The target is a cupin domain-containing protein from Campylobacterales.

Target sequence: MNIFENLNIPKVGENFEALYEKDGILIERIISSDTPDIKEYSQPYDEWLVLLKGEATLEINHEMILLEVGDTKLIKKDTPHKVISTKKGTIWLCIHLKNR

Starting nanobody, numbered sequentially along the chain: QVQLVESGGGLVQAGGSLRLSCTASGRTSYIVVGAWFRQAPGKEREFLATVNLRLEKTYYMDSVKGRFTISRDKGKNTVYLQMDSLKPEDTAVYYCTALLPRDYGNEYWGQGTQVTVSS

The two are predicted to dock like this:
């Protein structure tokens, strides 16, 4: 599989595709529209991400962060966050560290 | 190395309007995002609205959508917040922010401007 191929860009929000899930680790490809679902998340596990294509703005724990291609972020468990804006076709790689 | 200065705050009666300005100086050509927050006494800082200058898009929180409008003047390195139909609950210190790529410092804040809405 090539992470940059066979993209399914949603009209609104994000499209989530599991690439690997075993032993409490979930690895996803996330493809964003230009209209993210602005919803606050706070997960009971750590989440590590890298932005592979495009651009995103996040609000994490009441502060703003700009992510460009190659930028990474570790979102620790129980940390409130929202996706505020994304460039159409933004590709994220996200690793969920469940049961850790 | 960006400095932000808010202006335009003051006292206004409920139902009135104010226009806030956020003027940037320094390495302003690297600014990608402008945003407005507010903080009322005893409350957490609240995100209100943002403009992404690269994507030319605006986003608003539901609490202000339809009443507040964010805009920019490209030639003046200034982002505005037009506030209409003001309510006493809008009383707060209003802050602007600028986001730059990580190599230029991620996030810069102004010192704030007080908005007071009397009933």
């Amino acid at each position: 599989m090539n992470i940059f191929e066979n993209l399914n860009i949603p009209k609104v929000g994000e499209n989530f595709e599991a690439l690997y899930e075993k032993d409490g680790i979930l690895i996803e490809r996330i493809i964003s529209s230009d209209t993210p679902d602005i919803k606050e998340y706070s997960q009971p596990y750590d989440e590590w991400l890298v932005l592979l294509k495009g651009e995103a703005t996040l609000e994490i724990n009441h502060e703003m962060i700009l992510l460009e291609v190659g930028d990474t972020k570790l979102i620790k468990k129980d940390t409130p966050h929202k996706v505020i804006s994304t460039k159409k076709g933004t590709i994220w790689l996200c690793i969920h560290l469940k049961n850790r | 190395q960006v400095q932000l200065v808010e202006s335009g705050g003051g006292l206004v009666q409920a139902g009135g309007s104010l226009r806030l300005s956020c003027t940037a100086s320094g390495r302003t050509s690297y600014i990608v995002v402008g945003a407005w927050f507010r903080q009322a006494p005893g409350k957490e800082r609240e995100f209100l609205a943002t403009v992404n200058l690269r994507l030319e898009k605006t986003y608003y929180m539901d609490s202000v959508k339809g009443r507040f409008t964010i805009s920019r003047d490209k030639g003046k390195n200034t982002v505005y917040l037009q506030m209409d139909s003001l309510k006493p609950e809008d009383t707060a210190v209003y802050y602007c922010t600028a986001l730059l790529p990580r190599d230029y410092g991620n996030e810069y804040w102004g010192q704030g401007t007080q908005v007071t809405v009397s009933s």

All structures and outcomes here are computed, and none has been confirmed by experiment.

The first design has phenylalanine in place of Leu55, in CDR2, and its predicted binding is about the same as the starting nanobody's. Leucine lies against the target's Glu55 and Lys87. The ring keeps those contacts and also reaches Thr86, apparently to little benefit. The starting nanobody remains the parent sequence.

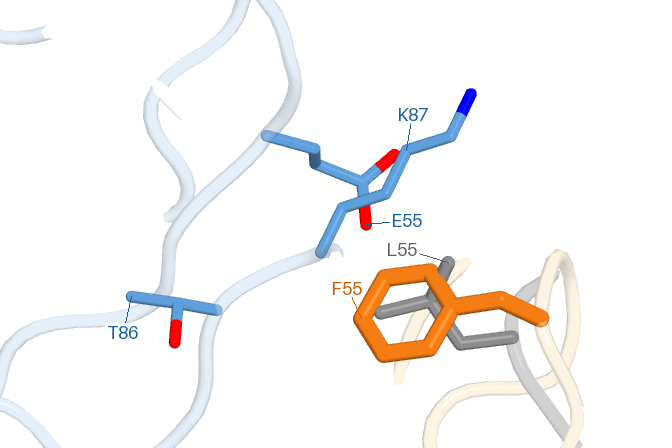
Phenylalanine in place of Leu55 beside the target's Glu55, Thr86 and Lys87, with the old side chain gray, the new one orange and target residues blue. In every panel, a dashed line is a polar contact in that particular model; a bond that most other predictions lack is treated as absent in the text.

Next come tyrosine in place of Gly34 in CDR1 and, in CDR3, arginine in place of Asp103 and glutamine in place of Glu107. The result is a better predicted binder. Gln107 keeps a hydrogen bond to the backbone of the target's Met64 while removing a negative charge near its Glu63. Arg103 forms a salt bridge with the target's Glu68, where aspartate had no lasting contact, and position 34 stays clear of the target. Both charge changes plausibly suit this acidic surface, though neither is tested alone. All three edits enter the parent sequence.

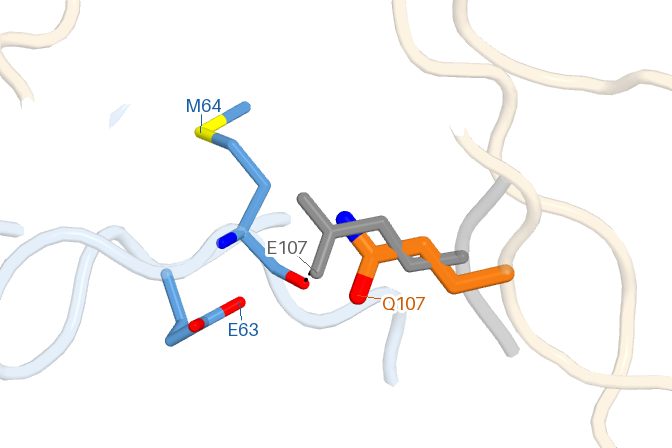
Glutamine in place of Glu107, with the target's Glu63 and Met64.

Three CDR2 edits, asparagine in place of Arg54, glutamine in place of Lys57 and leucine in place of Tyr59, leave predicted binding essentially level. Asn54 trades salt bridges with the target's Glu55 and Glu68 for a hydrogen bond to Glu55. Gln57 gives up the salt bridge to the target's Asp34 but bonds to the backbone there and at Thr86. Leu59 covers the target's Ile38 and Ile84, as tyrosine does. Hydrogen bonds may make up for the lost charge pairs. The edits are not kept.

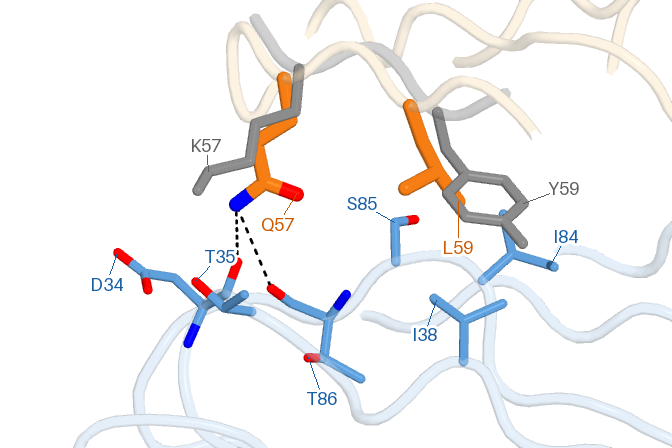
Glutamine in place of Lys57 and leucine in place of Tyr59, near the target's Asp34, Ile38, Ile84 and Thr86.

With methionine in place of Arg54 in CDR2 and tyrosine in place of Pro101 in CDR3, the design is a poorer predicted binder. Proline touches the target's Glu68, while tyrosine also reaches Leu66 and hydrogen bonds to Glu55. Methionine, however, offers nothing to replace arginine's salt bridges, which may outweigh the ring's added reach.

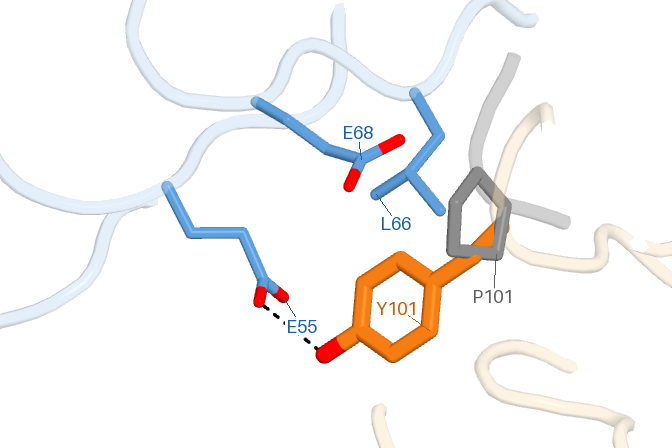
Tyrosine in place of Pro101, with the target's Glu55, Leu66 and Glu68.

Phenylalanine in place of Leu99, in CDR3, makes a far poorer predicted binder. Leucine nestles against the target's Met64, Ile65 and Leu66, a hydrophobic stretch of strand, whereas phenylalanine retains only Met64. Both side chains are nonpolar, so this single edit suggests that shape matters here.

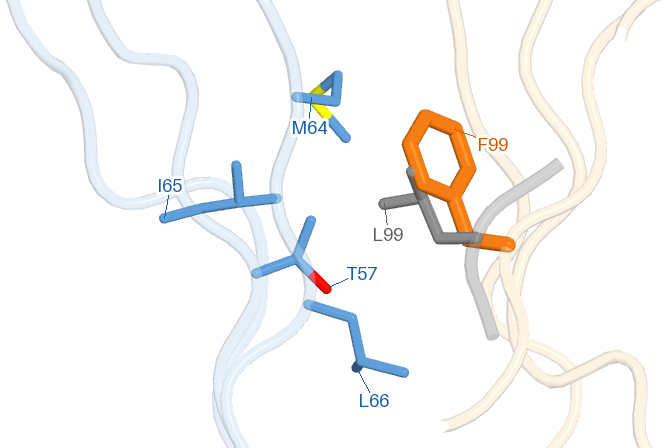
Phenylalanine in place of Leu99, with the target's Met64, Ile65 and Leu66.

The next design combines glutamine in place of Arg54 in CDR2 with aspartate in place of Arg102 in CDR3. It is a poorer predicted binder. Gln54 only grazes the target's Glu55, and Asp102 loses arginine's salt bridge to the target's Asp71. Removing positive charge and adding negative charge probably works against so acidic a surface.

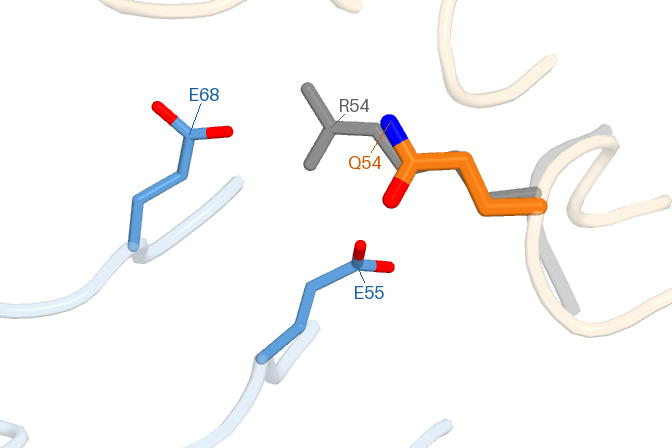
Glutamine in place of Arg54, with the target's Glu55 and Glu68.

A poorer predicted binder also results from tyrosine in place of Arg54 and asparagine in place of Tyr59, both in CDR2. Tyr54 engages neither of the target glutamates that arginine pairs with. The small, polar Asn59 keeps the target's Ile38 but lets go of Ile84. Either loss could be responsible.

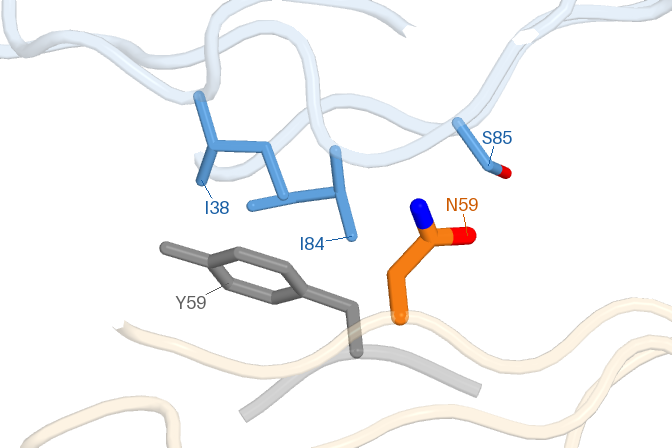
Asparagine in place of Tyr59, with the target's Ile38 and Ile84.

Phenylalanine in place of both Leu55 and Tyr59, in CDR2, gives a poorer predicted binder. Phe55 adds the target's Glu55 to leucine's contact with Lys87, and Phe59 meets Ile38 and Ile84 just as tyrosine does. The binder's Lys57 loses some contact with the target's Asp34, but the contacts do not clearly explain the decline.

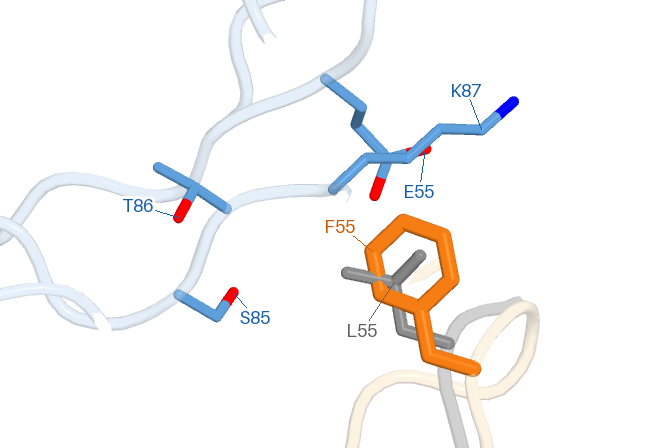
Phenylalanine in place of Leu55, with the target's Glu55 and Lys87.

With threonine in place of Leu55 in CDR2 and tyrosine in place of Arg102 in CDR3, the nanobody is a poorer predicted binder. The shorter threonine no longer reaches the target's Lys87. Tyr102 abandons the salt bridge to the target's Asp71, lies along Ile65, Leu67 and Lys73, and hydrogen bonds to Lys73 and, backbone to backbone, to Leu66. These new contacts bring no net gain, and which edit is costly remains unclear.

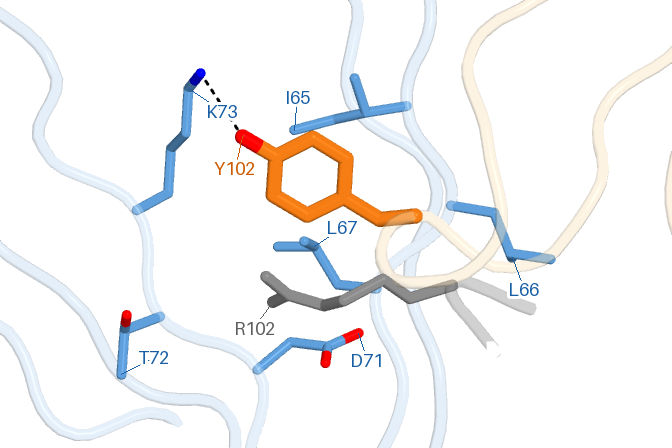
Tyrosine in place of Arg102, with the target's Ile65, Leu66, Leu67, Asp71 and Lys73.

Leucine in place of Arg102, alone in CDR3, yields a better predicted binder. The salt bridge to the target's Asp71 gives way to nonpolar contact with Ile65 and Asp71, and the binder's Asn106 gains a hydrogen bond to the backbone of the target's Met64. A compact hydrophobic side chain against Ile65 seems worth more than the charge pair, which water would compete with. Leu102 joins the parent sequence.

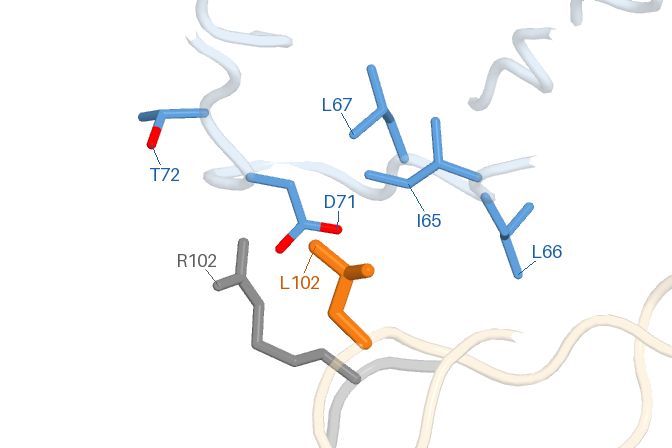
Leucine in place of Arg102, with the target's Ile65 and Asp71.

The following design has glutamine in place of Val33 in CDR1, with asparagine in place of Leu99 and histidine in place of Arg103 in CDR3. It is a poorer predicted binder. Gln33 hydrogen bonds to the target's Thr57, which valine only brushes, and to Ser85. Asn99 bonds to the backbone of the target's Met64 but loses Leu66, and His103 gives up the salt bridge to Glu68. The new hydrogen bonds apparently fail to repay those losses.

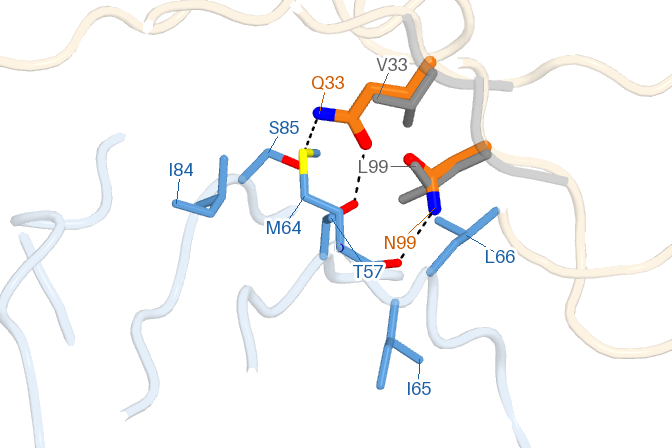
Asparagine in place of Leu99 and glutamine in place of Val33, with the target's Thr57, Met64, Leu66 and Ser85.

In CDR2, leucine in place of Asn52 and tryptophan in place of Tyr59 produce a far poorer predicted binder. Leucine cannot form asparagine's hydrogen bond to the target's Glu55 and rests against Ser85 instead. Tryptophan touches the target's Ile38 and Ile84 but loses tyrosine's contacts with Pro36, Ser85 and the Asp34 backbone. The missing bond to Glu55, the bulkier ring, or both may be the cause.

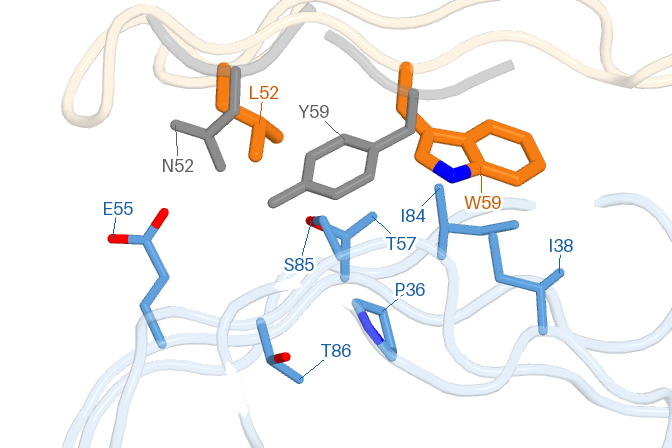
Tryptophan in place of Tyr59 and leucine in place of Asn52, with the target's Pro36, Ile38, Glu55, Ile84 and Ser85.

Threonine in place of Tyr59 in CDR2, together with glycine in place of Asn106 in CDR3, makes a better predicted binder. Thr59 touches only the target's Ile84, dropping tyrosine's wider reach, and Gly106 gives up asparagine's contacts with Met64 and Ile65. Elsewhere, the binder's framework residues Phe37 and Glu44 gain interactions with the target's His62, and its Leu55 regains the target's Glu55. Smaller side chains may let the nanobody settle more closely, though the contacts at the edited positions do not explain the gain. Both edits pass into the parent sequence.

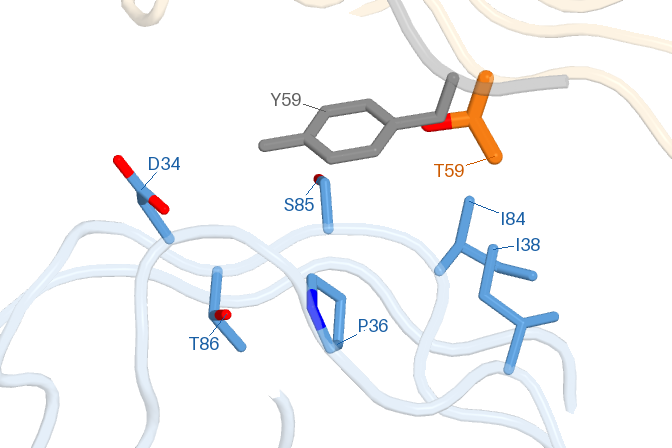
Threonine in place of Tyr59, with the target's Asp34, Pro36, Ile38 and Ile84.

With threonine in place of Leu102 and tryptophan in place of Gln107, both in CDR3, the design is a far poorer predicted binder. Threonine only skims the target's Ile65, where leucine sits firmly. Tryptophan lies against the target's Glu63 and Met64 but loses the hydrogen bond to the Met64 backbone. Framework contacts with the target's His62 also drop away, suggesting a wider disturbance.

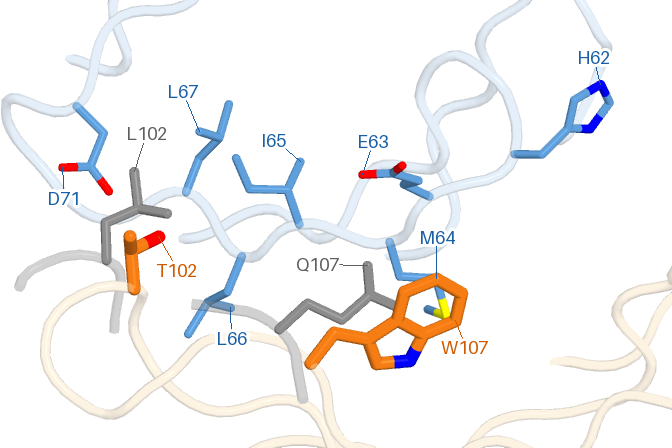
Tryptophan in place of Gln107 and threonine in place of Leu102, with the target's His62, Glu63, Met64 and Ile65.

Isoleucine in place of both Leu55 and Thr59 in CDR2, plus lysine in place of Leu99 in CDR3, gives a far poorer predicted binder. Ile55 keeps the target's Lys87 but loses Glu55, and Ile59 still meets Ile84. Lys99 preserves leucine's contacts and bonds to the backbone of the target's Met64, yet the binder's Leu102 comes away from Ile65 and Asp71. A charge on this hydrophobic stretch may unsettle the loop, although the edits cannot be separated.

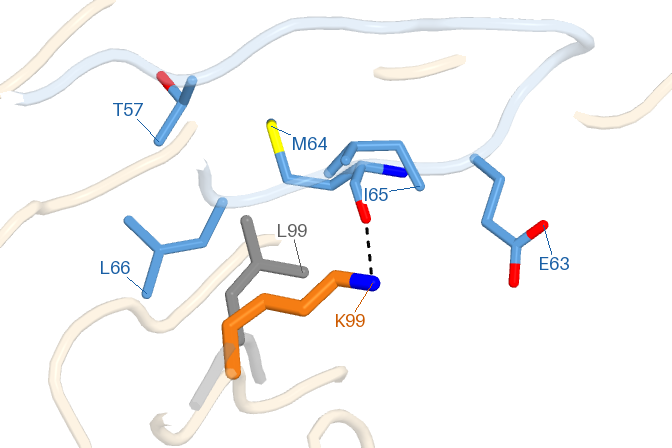
Lysine in place of Leu99, with the target's Met64, Ile65 and Leu66.

Serine in place of Pro101, in CDR3, makes neither a better nor a poorer predicted binder. Serine hydrogen bonds to the target's Glu68, which proline simply touches, while the binder's Arg103 loses its salt bridge to the same glutamate. One polar partner may stand in for the other. The parent sequence keeps proline.

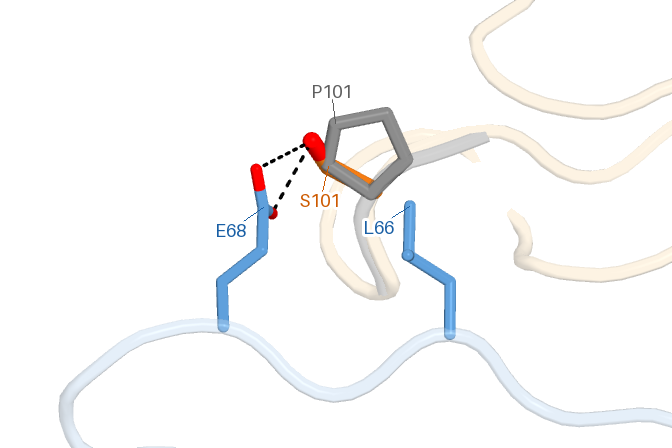
Serine in place of Pro101, with the target's Leu66 and Glu68.

Lysine in place of Thr50, leucine in place of Asn52 and glutamine in place of Arg54, all in CDR2, make a far poorer predicted binder. The complex cannot be modelled reliably, so the new contacts are unknown. In the parent sequence, Thr50 lightly touches the target's Met64 and Ile84, while Asn52 and Arg54 both engage its Glu55. Placing a long, charged side chain by that hydrophobic patch while weakening the hold on Glu55 could explain the result.

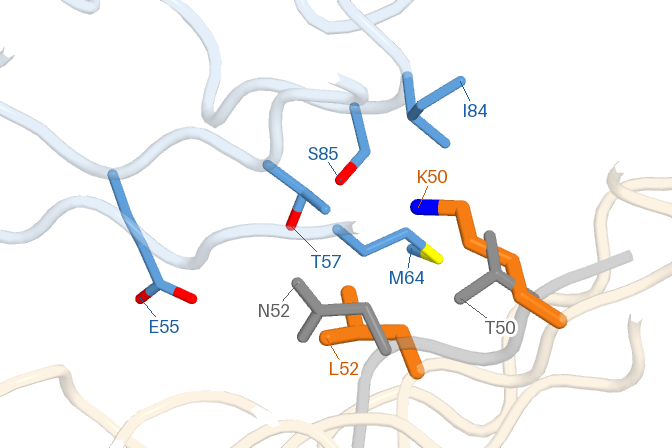
Lysine in place of Thr50 and leucine in place of Asn52, with the target's Glu55, Met64 and Ile84.

The best design overall carries Tyr34, Thr59, Leu102, Arg103, Gly106 and Gln107. It is a far better predicted binder than the starting nanobody, and its interface is modelled with confidence.

Final sequence: QVQLVESGGGLVQAGGSLRLSCTASGRTSYIVVYAWFRQAPGKEREFLATVNLRLEKTTYMDSVKGRFTISRDKGKNTVYLQMDSLKPEDTAVYYCTALLPLRYGGQYWGQGTQVTVSS

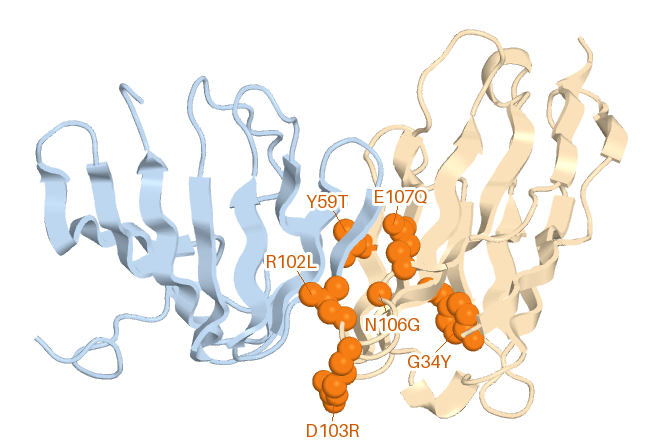
The final complex, with the target pale blue, the binder pale orange and side chains that differ from the start as orange spheres.

The predictions favor a binder that covers the target's Met64, Ile65 and Leu66 with well-fitted nonpolar side chains. Leucine is preferred at binder positions 99 and 102, supported by Val32, Ala35, Phe37 and Phe47, while Gln107 bonds to the target's Met64 backbone and Glu44 to its His62. The target's Glu55 and Glu68 appear to want hydrogen bond donors or positive charges, supplied by the binder's Asn52, Arg54 and Arg103. Binder position 55 suits leucine, with phenylalanine tolerated as a lone edit, position 101 accepts proline or serine, and the small pairing of Thr59 and Gly106 is favored.

The predictions argue against an aromatic ring at binder position 99 and, less directly because those edits come in groups, against polar or charged residues there, leucine at 52, tryptophan at 59 or 107, and acidic residues facing the target's carboxylates. Added contacts alone are a poor guide to predicted binding on this surface.